Researcher: The target is a DUF596 domain-containing protein from Enterobacterales: MLTEQQYMERKDTLEGLSMGNLWKNIDPDSVDGRKTLSFDEEKDIFLWFLHQLLSDGTARLASNDVFLPGTVEEQINNFKNVFPKNQDEMDAGAFDGYWFLTEKCPGGIVWIHEDGYQDWT

The starting nanobody is: QWQLVESGGGLVQAGGSLRLSCTASGFISRGPPSGWYRQTAGNEREWVAFIHGNGSTNYADSVKGRFTISRDNAKNTVYLQMNSLKPEDTAVYYCATLSHAHNRVSSWGQGTPVTVSS

Structure prediction before any mutation:
Amino acid sequence: MLTEQQYMERKDTLEGLSMGNLWKNIDPDSVDGRKTLSFDEEKDIFLWFLHQLLSDGTARLASNDVFLPGTVEEQINNFKNVFPKNQDEMDAGAFDGYWFLTEKCPGGIVWIHEDGYQDWT
Amino acid sequence: QWQLVESGGGLVQAGGSLRLSCTASGFISRGPPSGWYRQTAGNEREWVAFIHGNGSTNYADSVKGRFTISRDNAKNTVYLQMNSLKPEDTAVYYCATLSHAHNRVSSWGQGTPVTVSS
């Protein structure tokens, strides 16, 4: 998992990105999109990071113009249950992270700003 | 209402070029256009090209090296430069705004037909 300092740095760097770009950039040692972690390691870091963003109010999840129901834990568990098993499923016949744009993905990320502005990705 | 309008399609000889445009207009912020798809009769829409928020791009293997997607955020417009066109590129081309927070594909345009004659 990321250290607290790595989390804070990545949160600032990745703000405003869609889920797919967040996925592509979650590996702290990645260079130009090259993977240094296994798929399962990257998945674990991604879901942990998403959990932190939801828990501290930096982001919310939404689908079809509606914020997802349930607790943060429930929303993360829904993602775990349907998450791609491997890179081929994550690509979904297109490109790295395209799965997040398919109907199998439970929702997209909405960045919540201090002034109340919501960045719907 | 917010709409996507494609333009620039037409009839072209194989080996030729076309430049497609897709402009978003309206009052509802759904994000800028970000992708191109194409469809032939009786088939599902096929992904062609995508431009990410950070400016990076992805292409279907069938068009890689021949097509270039670009964006002008000030005009809410995405472009598809299509070079070295082949008869297999004949389709109706659609642009899309892809946002999962609003919808998987939150909007489609009307489409712009492209015919590549052999």

Where do they meet?

Modeller: Every structure and binding effect here, however believable, is computed rather than measured. Numbering runs sequentially along each chain. The binder's framework Trp47 and CDR2 residues Phe50, His52 and Asn58 gather around target Phe95, while binder Tyr37 hydrogen-bonds to target Tyr98. CDR3 covers the target's helical Phe100 and Leu101, its strand residues Gly108 and Trp120, and its loop residues Asn64, Asp65 and Thr121.

Researcher: What does N58M do in the first round?

Modeller: It underperforms in silico. Binder Asn58 rests against target Phe95, but the methionine variant cannot be placed reliably, so its contacts offer no explanation.

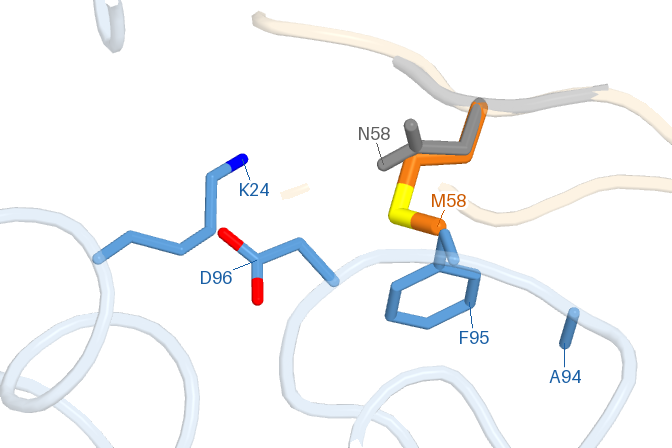
N58M overlaid on the earlier pose, with the old side chain gray, the new one orange and target residues, including Phe95, blue. Each close-up shows one of several predicted models, with close polar atoms joined by dashes; the discussion ignores those that don't recur across predictions.

Researcher: And H100G, in CDR3?

Modeller: A large predicted gain makes this the best design so far. Histidine lay against target Phe100 and Leu101 and paired backbones with Thr121; glycine pairs with Gly108 instead. Binder Arg104 adds hydrogen bonds to target Ser63, Thr102 and Cys105. Removing the side chain probably lets the loop settle against the strand.

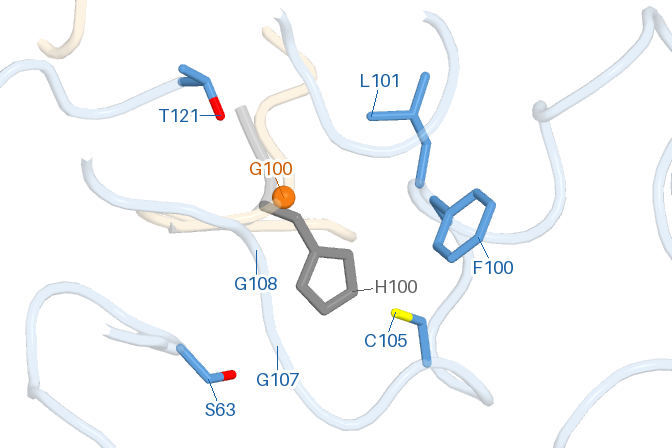
H100G beside target Phe100, Leu101, Gly108 and Thr121.

Researcher: What about adding R30N/H102Y?

Modeller: The predicted effect is positive, and both changes carry forward. CDR1 position 30 gives up its salt bridge to target Asp65. Position 102 trades hydrogen bonds with target Asn64 and Asp65 for one to Trp120's backbone, its ring lying against Trp120 and Thr121. That aromatic packing may help, though neither change is isolated.

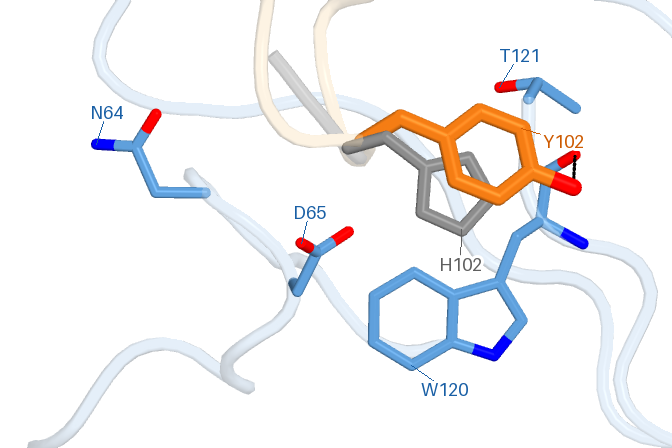
H102Y with target Asn64, Asp65, Trp120 and Thr121.

Researcher: How does S99E/R104N compare with that design?

Modeller: It brings a large predicted loss. Binder Ser99 hydrogen-bonded to the target backbone at Thr121, and Arg104 did so at Leu101 and Thr102. No dependable pose emerges, so blaming lost bonds or a more negative loop is conjecture.

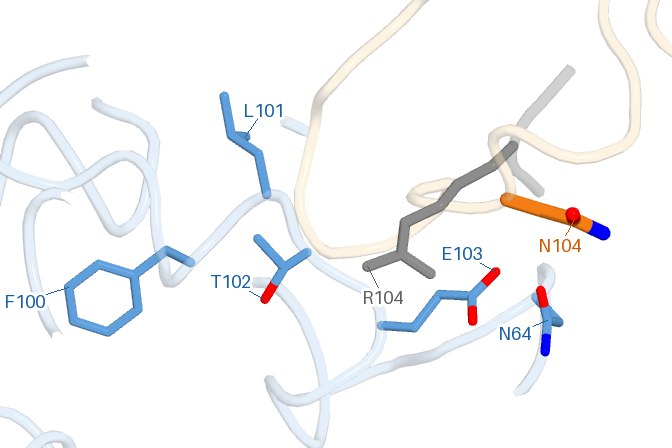
R104N near target Leu101, Thr102 and Glu103.

Researcher: And A101F/Y102H?

Modeller: The pair underperforms in silico. Phenylalanine extends alanine's reach to target Ile109, Val110 and Thr121 but loses the backbone bond to Asp65. Histidine leaves target Trp120 for Ser63, Thr102, Glu103 and Cys105. The loop seems to rearrange at a cost that outweighs the added packing.

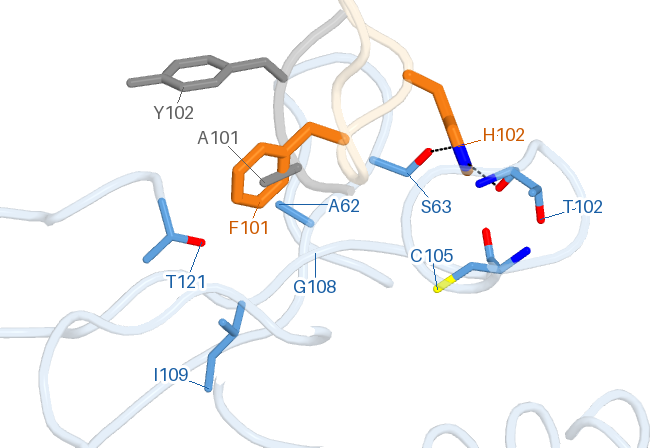
A101F/Y102H among target Ala62, Ser63, Thr102, Cys105 and Ile109.

Researcher: What happens with F50H/Y102W?

Modeller: The predicted effect is negative. At CDR2 position 50, the more polar histidine keeps target Phe95 but lets go of Leu101. Tryptophan at 102 still meets target Trp120, without tyrosine's hydrogen bond or its Thr121 contact. Either change could be responsible.

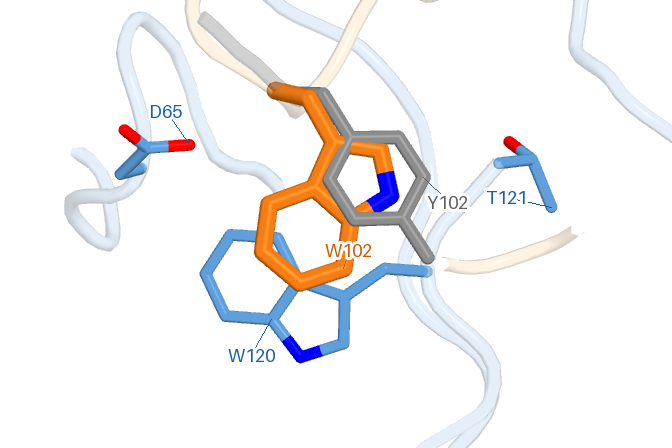
Y102W beside target Asp65, Trp120 and Thr121.

Researcher: How about L98H/G100V?

Modeller: It underperforms badly in silico. Binder Leu98 touched target Tyr98 and Leu101, whereas histidine retains only Leu101. Valine loses glycine's backbone bond to target Gly108, and neighbouring contacts fall away too, suggesting that a branched side chain fits poorly here.

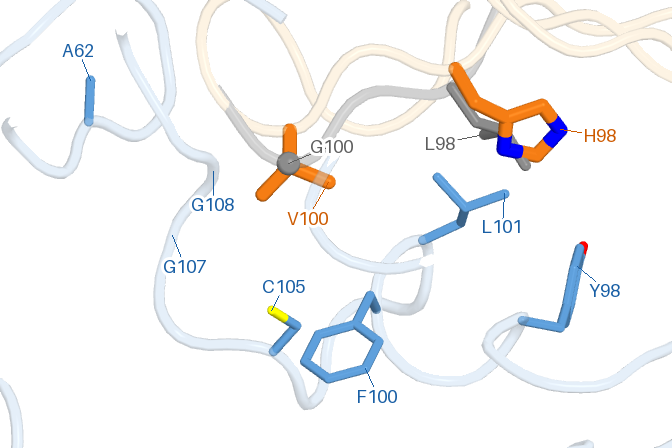
L98H/G100V with target Tyr98, Phe100, Leu101 and Gly108.

Researcher: What does S99T do alone?

Modeller: It gives a predicted loss. Threonine keeps a hydroxyl but not serine's hydrogen bond to target Thr121, and binder Ala101 loses its hold on target Ala62 and Asn64. The extra methyl may distort the loop.

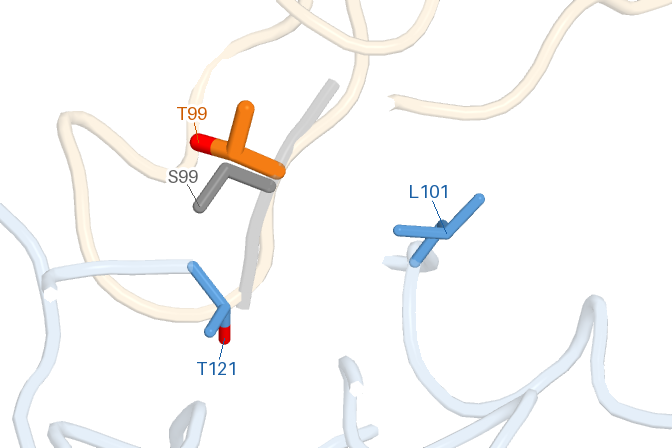
S99T next to target Leu101 and Thr121.

Researcher: And A101G/N103T?

Modeller: The predicted effect is strongly negative. Binder Ala101 nestled among target Ala62, Gly108 and Trp120, while binder Asn103 bonded through its backbone to target Asp65. Glycine could leave that hollow empty, but the variant's placement is too uncertain to tell.

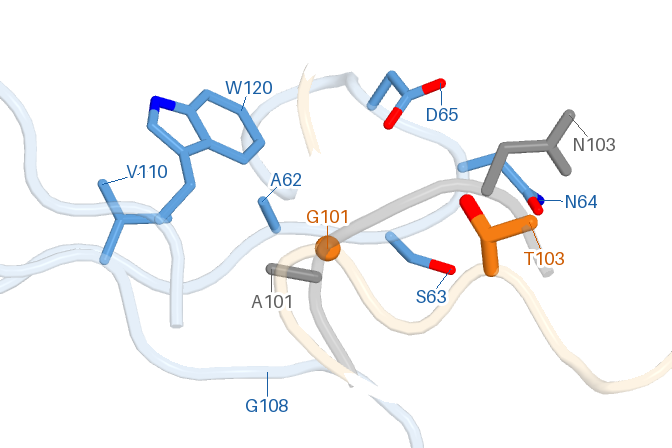
A101G/N103T near target Ala62, Asp65, Gly108 and Trp120.

Researcher: What comes of S99D?

Modeller: A large predicted loss. Serine's bond to target Thr121 gives way to a carboxylate near target Asp65, and CDR3 loses its backbone pairing with Gly108, Asn64 and Asp65. Repulsion between like charges plausibly dislodges the loop.

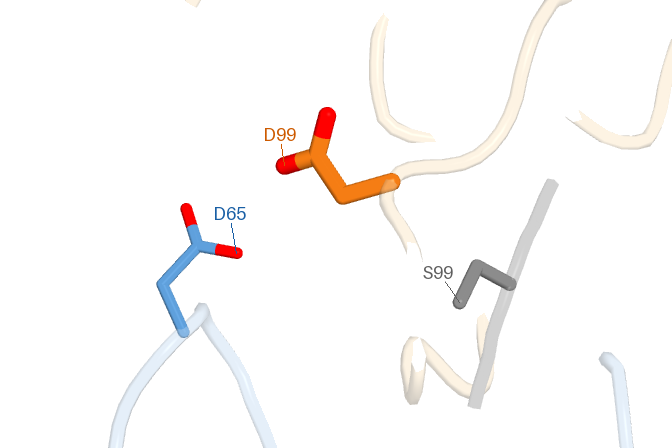
S99D and target Asp65, with the old binder overlaid on the new pose.

Researcher: How does G100S fare?

Modeller: It underperforms in silico. Serine keeps the backbone bond to target Gly108 and adds a bond to Phe100's backbone. However, binder Ala101 loses target Ala62, and binder Tyr102 loses its hydrogen bond to target Trp120 and its packing on Thr121. Even a small side chain appears to displace its neighbours.

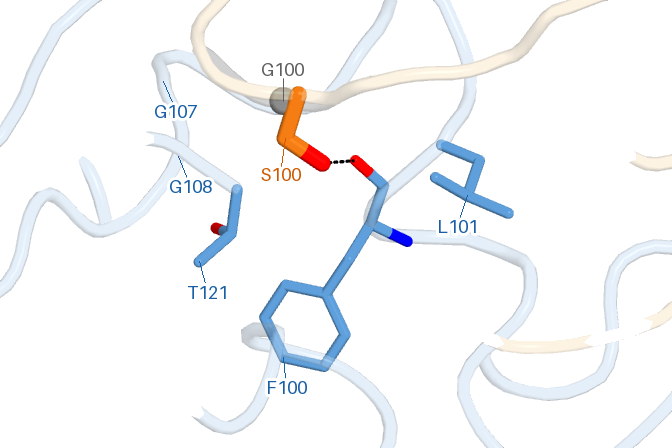
G100S beside target Phe100, Gly108 and Thr121.

Researcher: And A101V/N103V?

Modeller: It outperforms in silico and becomes the best design so far. Binder Val101 keeps alanine's packing and backbone bonds while also reaching target Ile109 and Thr121. Binder Val103 retains the backbone bond to target Asp65 and now leans on Asn64 and Asp65. Fuller nonpolar packing probably outweighs losses such as binder Ser99's hydrogen bond, although this round cannot separate the valines.

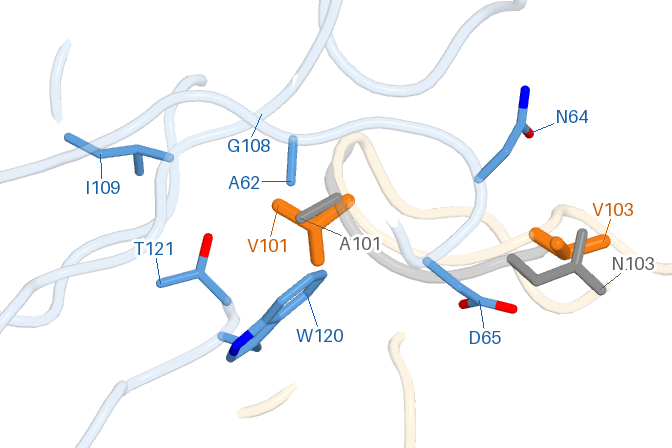
A101V/N103V among target Ala62, Asn64, Asp65, Ile109 and Trp120.

Researcher: What does G100S do with those valines present?

Modeller: The predicted effect is again negative. Serine bonds to target Phe100's backbone as before, but binder Val101 slips off target Ile109 and binder Arg104 off target Glu103. The added bond apparently does not repay the disturbed packing.

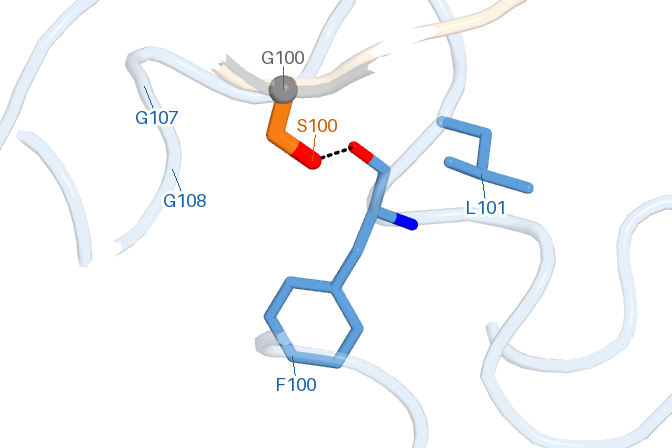
G100S with target Phe100, Leu101, Gly107 and Gly108.

Researcher: What about V101G?

Modeller: It underperforms by a wide margin in silico. Valine filled the hollow lined by target Ala62, Gly108, Ile109, Trp120 and Thr121, which glycine only skims. The binder shifts, and its Gly100 loses the bond to target Gly108. This suggests that the side chain at 101 anchors the loop.

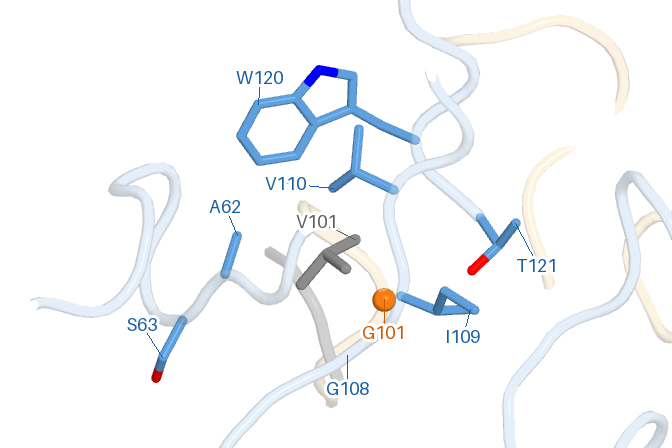
V101G amid target Ala62, Gly108, Ile109 and Trp120.

Researcher: And H52L/N58H, in CDR2?

Modeller: The predicted loss is large. Both original residues press on target Phe95. Histidine at 58 still does, but leucine at 52 merely brushes it, and binder Tyr37 and Arg104 lose packing elsewhere. A flat ring at 52 may suit the target's phenylalanine better, though the change at 58 could contribute.

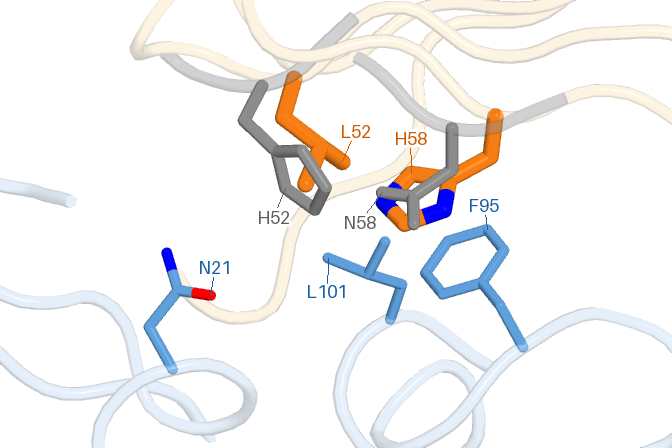
H52L/N58H near target Asn21, Phe95 and Leu101.

Researcher: How does S99G/G100A turn out?

Modeller: Its predicted effect is sharply negative. Binder position 99 has little contact before or after, while alanine at 100 loses the backbone bond to target Gly108 and only grazes its surroundings. Crowding at 100 would fit the earlier rounds, but extra flexibility at 99 may also matter.

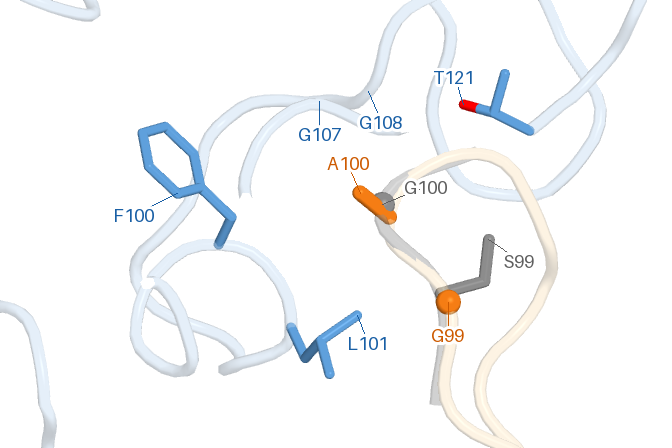
S99G/G100A beside target Phe100, Leu101, Gly108 and Thr121.

Researcher: What does Y102N do?

Modeller: The predicted effect is about neutral, so tyrosine stays. Asparagine exchanges packing on target Trp120 for a hydrogen bond to Asp65, and binder Val101 picks up target Val110. These contacts seem to compensate for the missing ring.

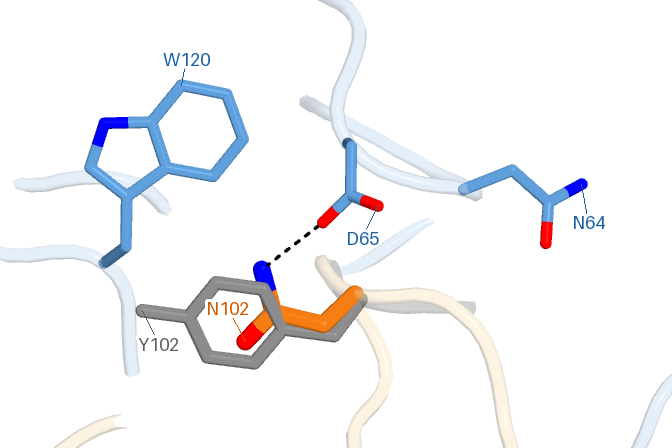
Y102N with target Asn64, Asp65 and Trp120.

Researcher: And L98K/Y102L?

Modeller: It underperforms severely in silico. Binder Leu98 sat against target Tyr98, and binder Tyr102 against target Trp120. Putting a charged lysine in a nonpolar contact could be costly, but there is no trustworthy pose to support that explanation.

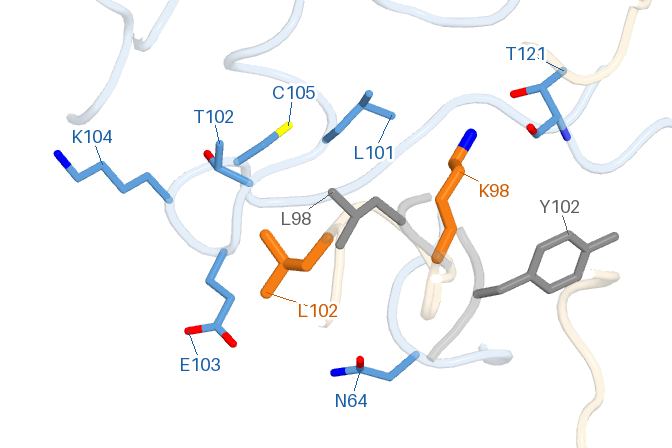
L98K/Y102L overlaid on the earlier pose, near target Asn64, Leu101 and Thr121.

Researcher: What about Y102H/V103N?

Modeller: It produces a predicted loss. Histidine keeps contact with target Trp120 and adds a bond to Asp65, but asparagine loses valine's packing on Asn64 and Asp65, along with the backbone bond. Position 103 looks the likelier cause, though it is not changed alone.

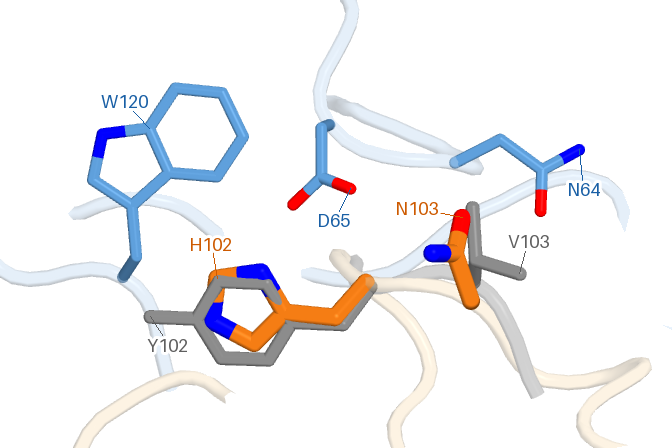
Y102H/V103N beside target Asn64, Asp65 and Trp120.

Researcher: Which design ranks highest overall?

Modeller: The one carrying R30N/H100G/A101V/H102Y/N103V, which far outperforms the start in silico and has a confidently predicted interface. Its sequence is: QWQLVESGGGLVQAGGSLRLSCTASGFISNGPPSGWYRQTAGNEREWVAFIHGNGSTNYADSVKGRFTISRDNAKNTVYLQMNSLKPEDTAVYYCATLSGVYVRVSSWGQGTPVTVSS

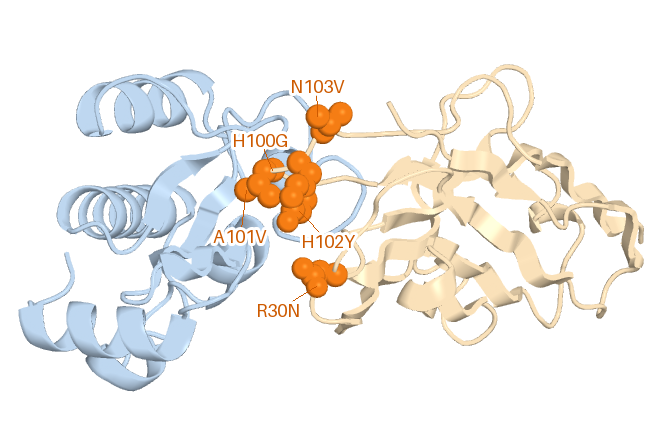
The whole final complex, target pale blue and binder pale orange, with side chains that differ from the start as orange spheres.

Researcher: So what does this target want from a binder?

Modeller: The predictions favor a CDR3 whose backbone lies close enough to hydrogen-bond with target Gly108, Asn64 and Asp65. That means glycine at binder position 100, a compact nonpolar valine at 101 between target Ala62, Ile109 and Trp120, and probably valine at 103. Position 102 accepts either tyrosine against target Trp120 or asparagine bonded to Asp65.

Around this core, they favor keeping binder Ser99 small, Leu98 and Tyr37 against target Tyr98, and binder Arg104 reaching the target backbone. The binder's Trp47, Phe50 and His52 rings, together with Asn58, enclose target Phe95. Several of these supporting residues are changed only in pairs or not at all, so their individual requirements are less certain.

The predictions disfavor every side chain tried at binder position 100, glycine at 101, an acidic or branched residue at 99, and the replacements tried around target Phe95. An extra local contact appears to be worth little if it unseats the rest of the loop.